# Binding the Strands and Helices of a GrpB Family Protein

The surface covered here combines an exposed β-strand near the target's N-terminus with neighboring helices rich in nonpolar and basic side chains. The target is a GrpB family protein from Actinomycetes, possibly a single domain of it, and the binder is a 75-residue miniprotein.

Target sequence: MLVLVVLAVPDSTDEAVYVPALEGDGFVFLLRESERFEHRLLGREPRRVHLHVFTVGCAEIAQMVGFRDRLRSHDDDRRWYEQTKRSLAAREWGAVQEYADAKTEVVTEIKRRAGLIV

Starting binder: EIVDYYDLLTVLVELKDGKAKIDIFSFGMFPQPLSEEKEYEIESIEDLVYAIEEFLEEFLEENPDLVPEDDEDEF

Predicted complex (target, then binder):
């Protein structure tokens, strides 16, 4: 099972605070996206953990939390998202990008309904 | 790619002043969102990793339906 961890730290650009310690616990630094919320990605095998690091209070975390809260409070959006994921999982995909694009439409609309984006 | 966290069991961790607020939730295949939240006192990143693993293990024990298959990528 793949586990996704989103870690909000005081300053994600201060890699010395967290990267060596995570590497000591078996994580491998995978990706740095300074242009996208100063995002860092680490992974650990064999437990298959993807750890995403952001600065606390960044907009990406706010959208993530707002999306969760929307699905908790609106059964119609939750069922729509669930039905979309089940439908996409039943299809054969030529590329992961086709799956991600189809899901992005539903995620974006739910975020708009929740007031997280315009 | 960050969009994967909307598909998976998600562990959201926020660090503030030596405390870790850990929020586990699933947008999953269930009719309702599953979520639990705990706060831990954390002195180091190693403490944080242990807290996440412990809370995740407890959460999965309470929600066995989230682990319906063996680790498919391990074998």
């Amino acid at each position: 099972m793949l586990v996704l961890v989103v870690l909000a730290v005081p300053d994600s650009t201060d890699e010395a605070v967290y990267v060596p310690a995570l590497e000591g616990d078996g994580f491998v630094f995978l990706l740095r996206e300074s242009e996208r919320f100063e995002h860092r990605l680490l992974g650990r095998e064999p437990r298959r953990v993807h750890l995403h690091v952001f600065t606390v209070g960044c907009a990406e975390i706010a959208q993530m939390v707002g999306f969760r809260d929307r699905l908790r409070s609106h059964d119609d959006d939750r069922r729509w998202y669930e039905q979309t994921k089940r439908s996409l999982a039943a299809r054969e995909w030529g590329a992961v990008q086709e799956y991600a694009d189809a899901k992005t439409e539903v995620v974006t609309e739910i975020k708009r309904r929740a007031g997280l984006i315009v | 790619e960050i969009v994967d966290y909307y598909d998976l069991l998600t562990v959201l961790v926020e660090l503030k002043d030596g405390k870790a607020k850990i929020d586990i939730f699933s947008f999953g295949m269930f009719p309702q969102p599953l979520s639990e939240e705990k706060e831990y006192e954390i002195e180091s990143i190693e403490d944080l990793v242990y807290a996440i693993e412990e809370f995740l293990e407890e959460f999965l024990e309470e929600n066995p339906d989230l682990v319906p298959e063996d680790d498919e990528d391990e074998f």

All structures and binding outcomes here are computed, and none has been tested experimentally. Each mutant is built on and compared with the working design, the best binder so far. Substitutions always refer to the binder.

## The binder's N-terminal loop and outlying contacts

In Y6L+P31G, the outgoing Tyr6 touches target Met64 and Phe67 and hydrogen-bonds to Tyr81 and Lys111, while Pro31's backbone bonds to target Arg78. For this pair, predicted binding is higher, and it becomes the working design. Leu6 retains Phe67, Gly31 grazes target Glu82, and binder Ile2 gains target His52. A smaller residue 6 may let the loop settle, though neither substitution is isolated.

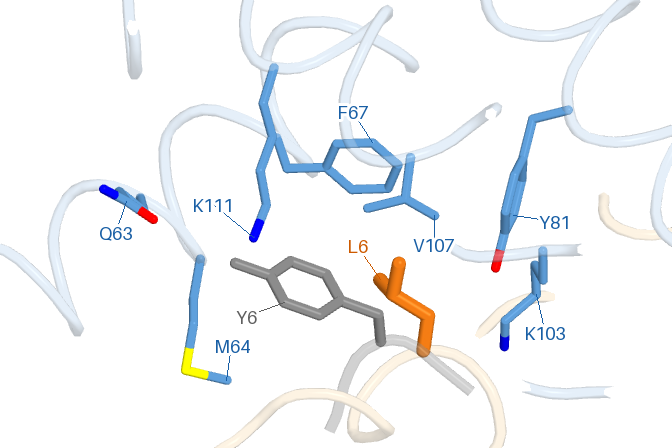
Y6L is shown with target Met64, Phe67, Tyr81 and Lys111, with the old side chain gray, the new one orange and target residues blue. Dashes in these pictures mark polar contacts in a single prediction; the text counts only contacts that most of the models share.

I45V+L60H alters the binder's helix, where Ile45 meets target Tyr18, Ala21 and Leu22, and Leu60 meets target Met1. If it is made, binding is likely to be much poorer. Val45 no longer reaches Tyr18 and His60 finds no stable partner, suggesting a cost in nonpolar burial.

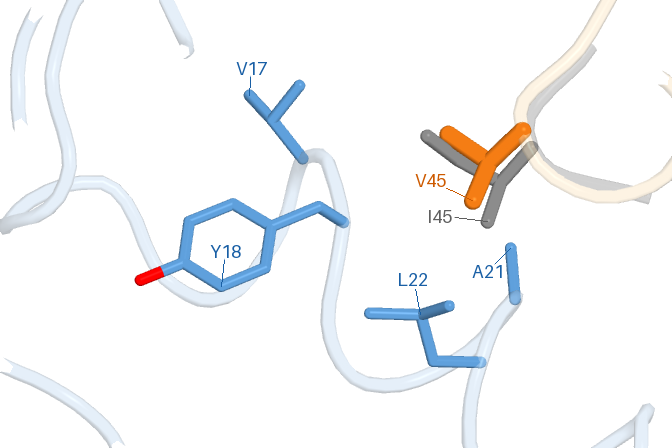
I45V is shown with target Tyr18, Ala21 and Leu22.

D4N+F30G+P33I replaces Asp4, which has no lasting contact, Phe30, which brushes target Arg86, and Pro33, which rests on target Arg78. Here is the call: predicted binding is up, and all three are carried forward. Asn4 makes a backbone hydrogen bond with target Lys103, Ile33 lies against target Arg72, and binder Asp7 gains target Tyr81 and Lys85. These polar contacts may explain the shared gain.

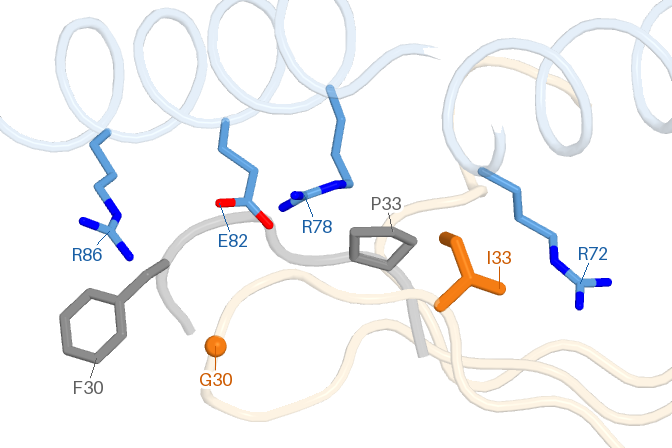
P33I and F30G are shown with target Arg72, Arg78, Glu82 and Arg86.

D7N+F27L+E46I changes Asp7, salt-bridged to target Lys85 and Lys103, Phe27, against target Leu71 and Tyr81, and Glu46, at the fringe of target Ala21 and Asp25. What happens to predicted binding is that it goes down sharply. The binder shifts, Asn7 loses its partners, and Leu27 leaves Leu71. Removing the charge between the lysines probably outweighs Ile46's closer fit.

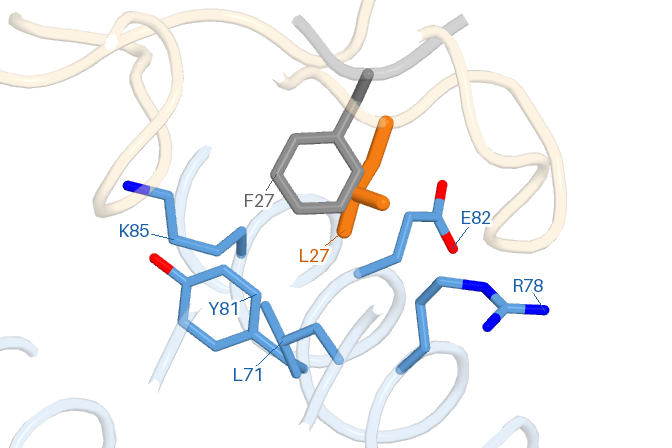
F27L is shown with target Leu71, Arg78, Tyr81 and Glu82.

## The paired strands and their flanks

In L9G+L12M, the original Leu9 pairs its backbone with target Leu4, and Leu12 bridges target Val6 and Met64. For this mutant, predicted binding is far lower. The pose moves, Gly9 loses the pairing, and Met12 keeps only Val6. Flexible glycine may fray the intermolecular sheet.

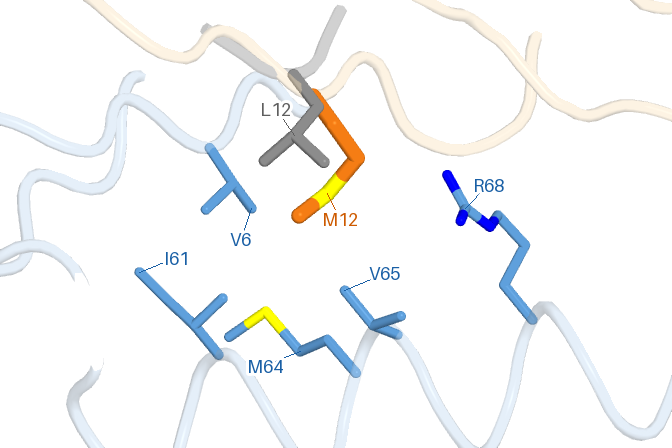
L12M is shown with target Val6, Ile61 and Met64.

Y5I+L12E+G31R replaces Tyr5, against target Leu4, the bridging Leu12, and Gly31, whose backbone now bonds to target Arg78. If these are made, binding is likely to be much poorer. No reliable placement emerges, so the new contacts are unknown. Burying a carboxylate at position 12 is a plausible penalty.

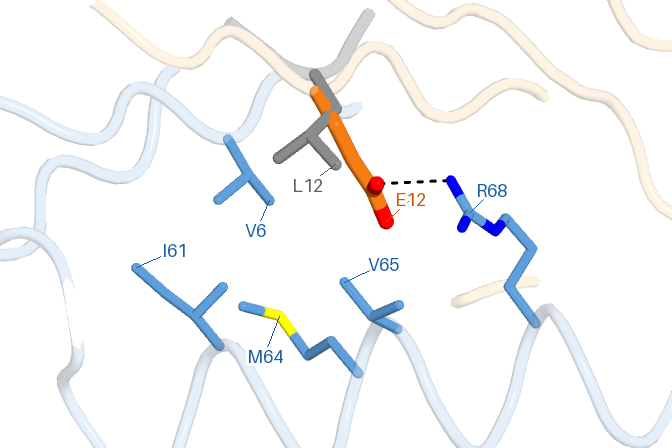
L12E is shown with target Val6, Ile61, Met64 and Arg68.

L48Y+F75W enlarges Leu48, which touches target Leu7, and Phe75, which has no regular partner. The call is that predicted binding is sharply down. The complex is too uncertain to interpret, although tyrosine may crowd the space between the binder's helix and the paired strands.

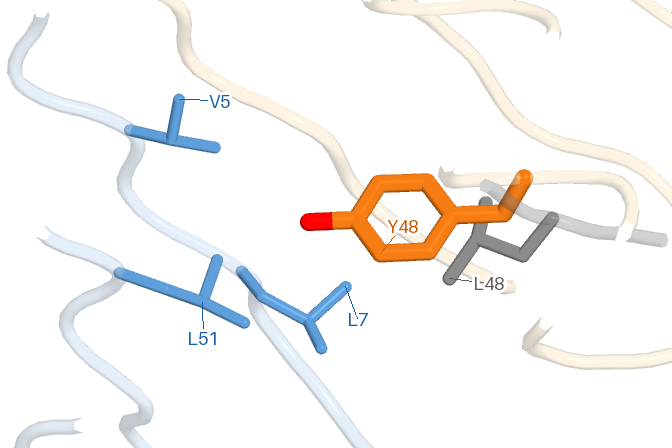
L48Y is shown with target Val5, Leu7 and Leu51.

E1K+L12E+F25L changes Glu1, loosely near target Arg36 and Glu60, Leu12 on target Val6 and Met64, and Phe25 on target Arg68. Modelled binding goes down steeply, again without a trustworthy pose. Glu12 is common to both this mutant and Y5I+L12E+G31R, strengthening the suspicion that this site disfavors charge.

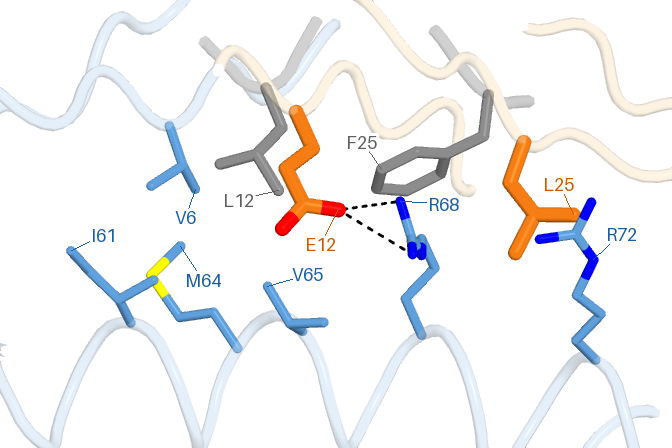
L12E and F25L are shown with target Val6, Met64, Arg68 and Arg72.

## The binder's loop and sheet against the target

N4Y+D7T replaces Asn4, bonded to target Lys103, and Asp7, bonded to target Tyr81, Lys85 and Lys103. For this pair, predicted binding is far lower. The binder shifts, and both new residues lie on target Leu4. As with Asn7, a neutral side chain apparently cannot tether the loop to the lysines.

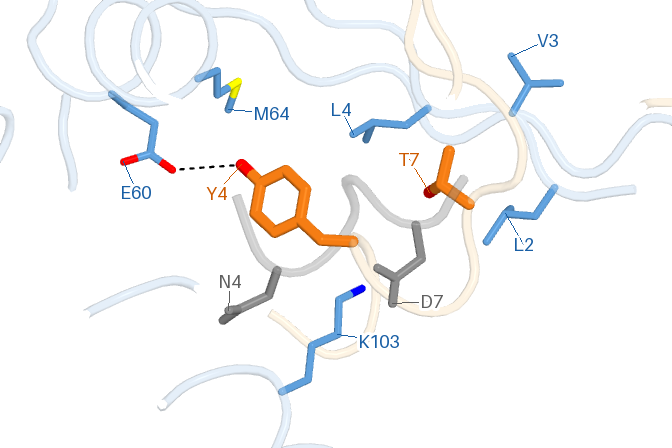
D7T and N4Y are shown with target Leu4 and Lys103, with the old binder laid onto the new pose.

L6Y+L15F+F27Y alters Leu6 on target Met64 and Phe67, Leu15 on target Leu7, and Phe27 on target Leu71 and Tyr81. If it is made, binding is likely to be poorer. Both tyrosines add contacts, but Phe15 loses Leu7, and binder Ile2 leaves target His52, Phe54 and Glu60. Local gains seem to come at the N-terminus's expense.

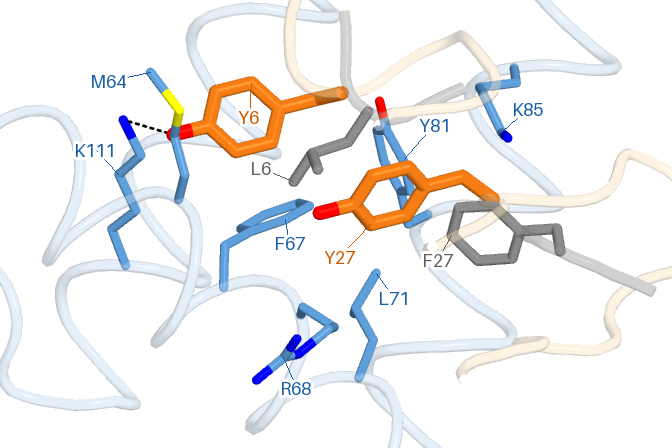
L6Y and F27Y are shown with target Met64, Phe67, Leu71, Tyr81 and Lys85.

V13W+G31K+L48V changes Val13, backbone-paired with target Val6 and Ala8, Gly31 at target Arg78, and Leu48 on target Leu7. Here is the call: predicted binding is far down. The pose shifts, Trp13 loses the pairing, Lys31 has no partner, and Val48 scarcely reaches Leu7. Tryptophan's bulk may pry the strands apart.

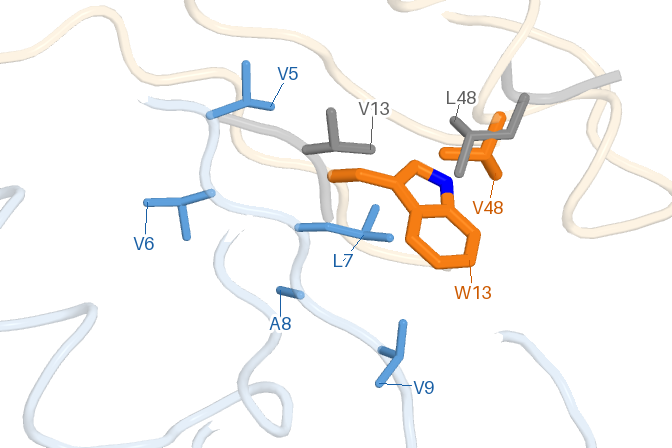
V13W and L48V are shown with target Val6, Leu7, Ala8 and Val9.

F25W+L60Y enlarges Phe25, on target Arg68, and Leu60, on target Met1. What happens to predicted binding is that it goes down. Trp25 adds target Met64, but Tyr60 only skims target Val3, and binder Val3 loses target Phe67 and Lys111. The larger ring may disturb the nearby loop.

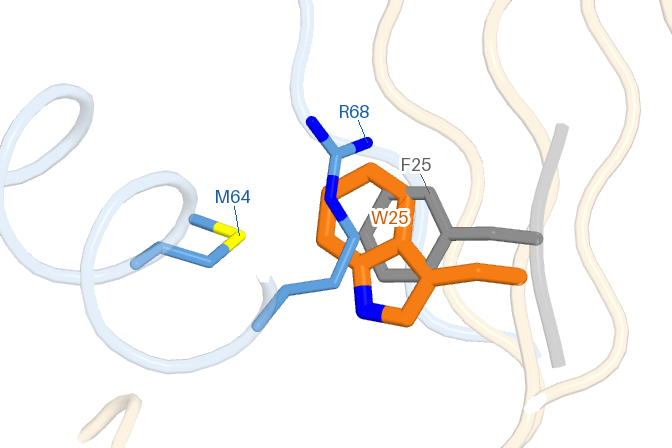
F25W is shown with target Met64 and Arg68.

## Target Arg68 and the strand edge

In V11Y+D23G, the original Val11 touches target Val5 and pairs with target Leu4 and Val6, while Asp23 forms a salt bridge with target Arg68. For this mutant, predicted binding is far lower. The binder's position cannot be assigned confidently; crowding at 11 and lost charge at 23 are both possible causes.

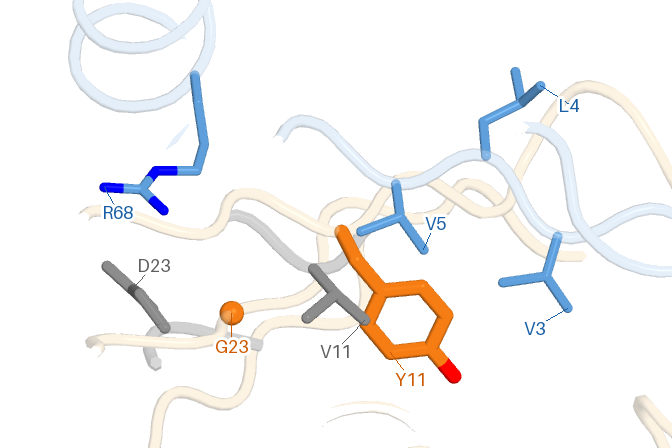
V11Y and D23G are shown with target Leu4, Val5 and Arg68.

L6M+V11G+D23T changes the same Val11 and Asp23, plus Leu6 on target Met64 and Phe67. If it is made, binding is likely to be poorer. Gly11 preserves the backbone pairing but loses target Val5, and Thr23 cannot form the salt bridge. Met6 reaches target Arg68, apparently without compensating.

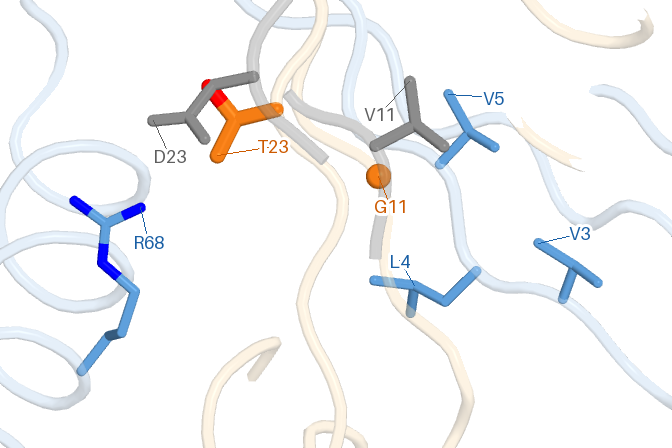
V11G and D23T are shown with target Leu4, Val5 and Arg68.

E14D+D23S shortens Glu14, which leans on target Val56, and replaces Asp23 at target Arg68. The call is that predicted binding is sharply down. Both new side chains make only glancing contact. The lost salt bridge probably contributes, though the contacts do not clearly explain why this mutant falls further than the Thr23 one.

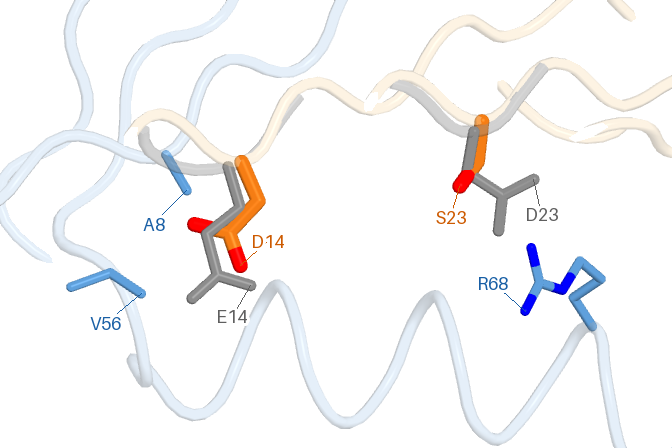
E14D and D23S are shown with target Ala8, Val56 and Arg68.

## Nonpolar patches on the target's strands and helices

L6R+L48I+F75Y replaces Leu6 on target Met64 and Phe67, Leu48 on target Leu7, and the unengaged Phe75. Modelled binding goes down steeply. Arg6 has no lasting contact, Ile48 hardly reaches Leu7, and binder Ile2 loses target His52, Phe54 and Glu60. Arginine probably suits this nonpolar, lysine-bordered patch poorly.

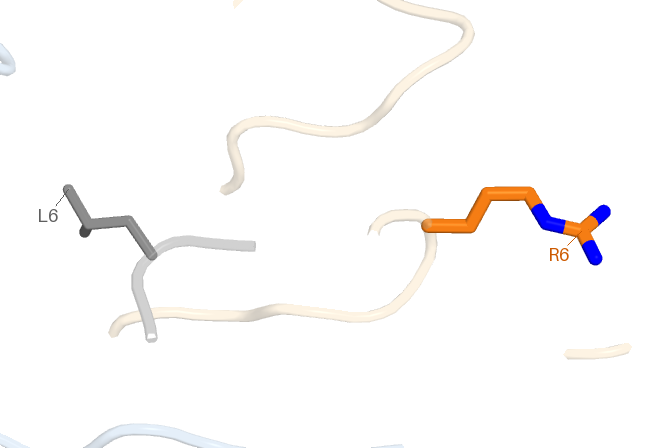
L6R is shown with the old binder laid onto the new pose and no target residue near enough to draw.

F27N+L56I changes Phe27, on target Leu71 and Tyr81, and Leu56, on target Val3. For this pair, predicted binding is lower. Asn27 makes a backbone hydrogen bond with target Lys85 but gives up the ring's contacts, and Ile56 only brushes Val3. The new bond seemingly cannot repay the lost burial.

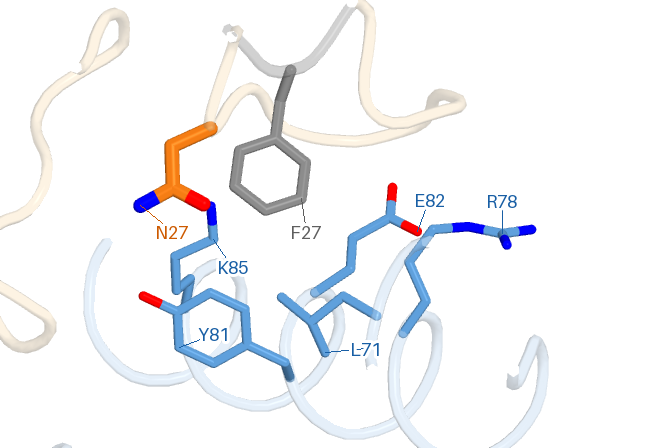
F27N is shown with target Leu71, Tyr81 and Lys85.

I2L+V49L alters Ile2, nestled among target Val6, His52, Phe54, Glu60 and Met64, and Val49, beside target Asp25. If it is made, binding is likely to be better, and both substitutions are kept. Leu2 adds target Ile61 and Leu49 adds target Leu22. Binder Asn4 loses its hydrogen bond, but binder Glu1 and Glu53 gain salt bridges to target Lys111 and Arg47. Leucine's reach may fill both sites more fully.

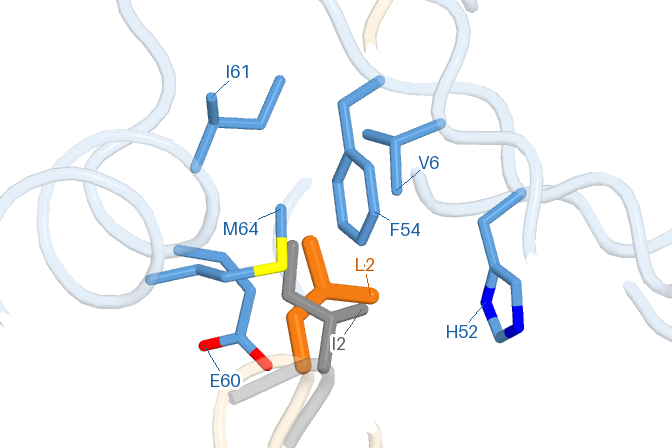
I2L is shown with target Val6, His52, Phe54, Glu60, Ile61 and Met64.

## What the target wants

The best design overall is Y6L+P31G+D4N+F30G+P33I+I2L+V49L, with a confidently modelled interface and predicted binding far better than at the start.

Final binder: ELVNYLDLLTVLVELKDGKAKIDIFSFGMGGQILSEEKEYEIESIEDLLYAIEEFLEEFLEENPDLVPEDDEDEF

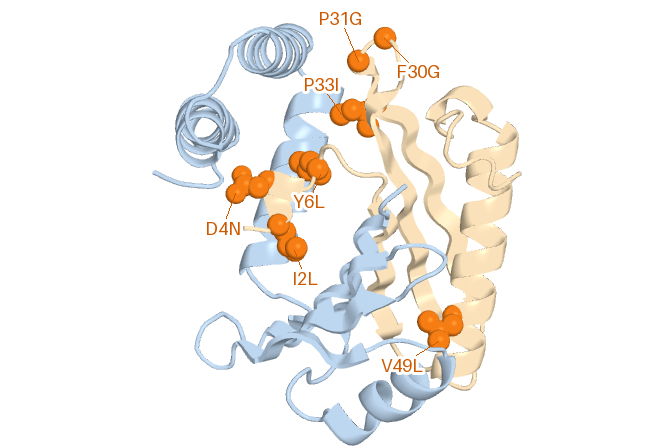
The whole final complex has the target in pale blue, the binder in pale orange, and side chains that differ from the start as orange spheres.

Because every mutant combines substitutions, preferences at single positions are inferences. The predictions favor a binder strand, residues 9 to 15, paired with target Leu4, Val6 and Ala8, with compact valines at 11 and 13.

Around it, they favor aliphatic side chains: binder Leu2 in the pocket by target Phe54 and Ile61, Leu6 on target Met64 and Phe67, and Leu12 between target Val6 and Met64. On the binder's helix, Leu48 covers target Leu7, while Ile45 and Leu49 cover target Leu22. Binder Phe25 and Phe27 supply rings against target Arg68 and Tyr81, and acidic binder Asp7 and Asp23 complement target Lys85 and Arg68.

The predictions disfavor neutralizing those aspartates, putting charge at binder positions 6 or 12, introducing glycine or bulky rings into the paired strand, and changing the shape of Leu48. They also argue against adding contacts elsewhere that dislodge the binder's N-terminus from its pocket.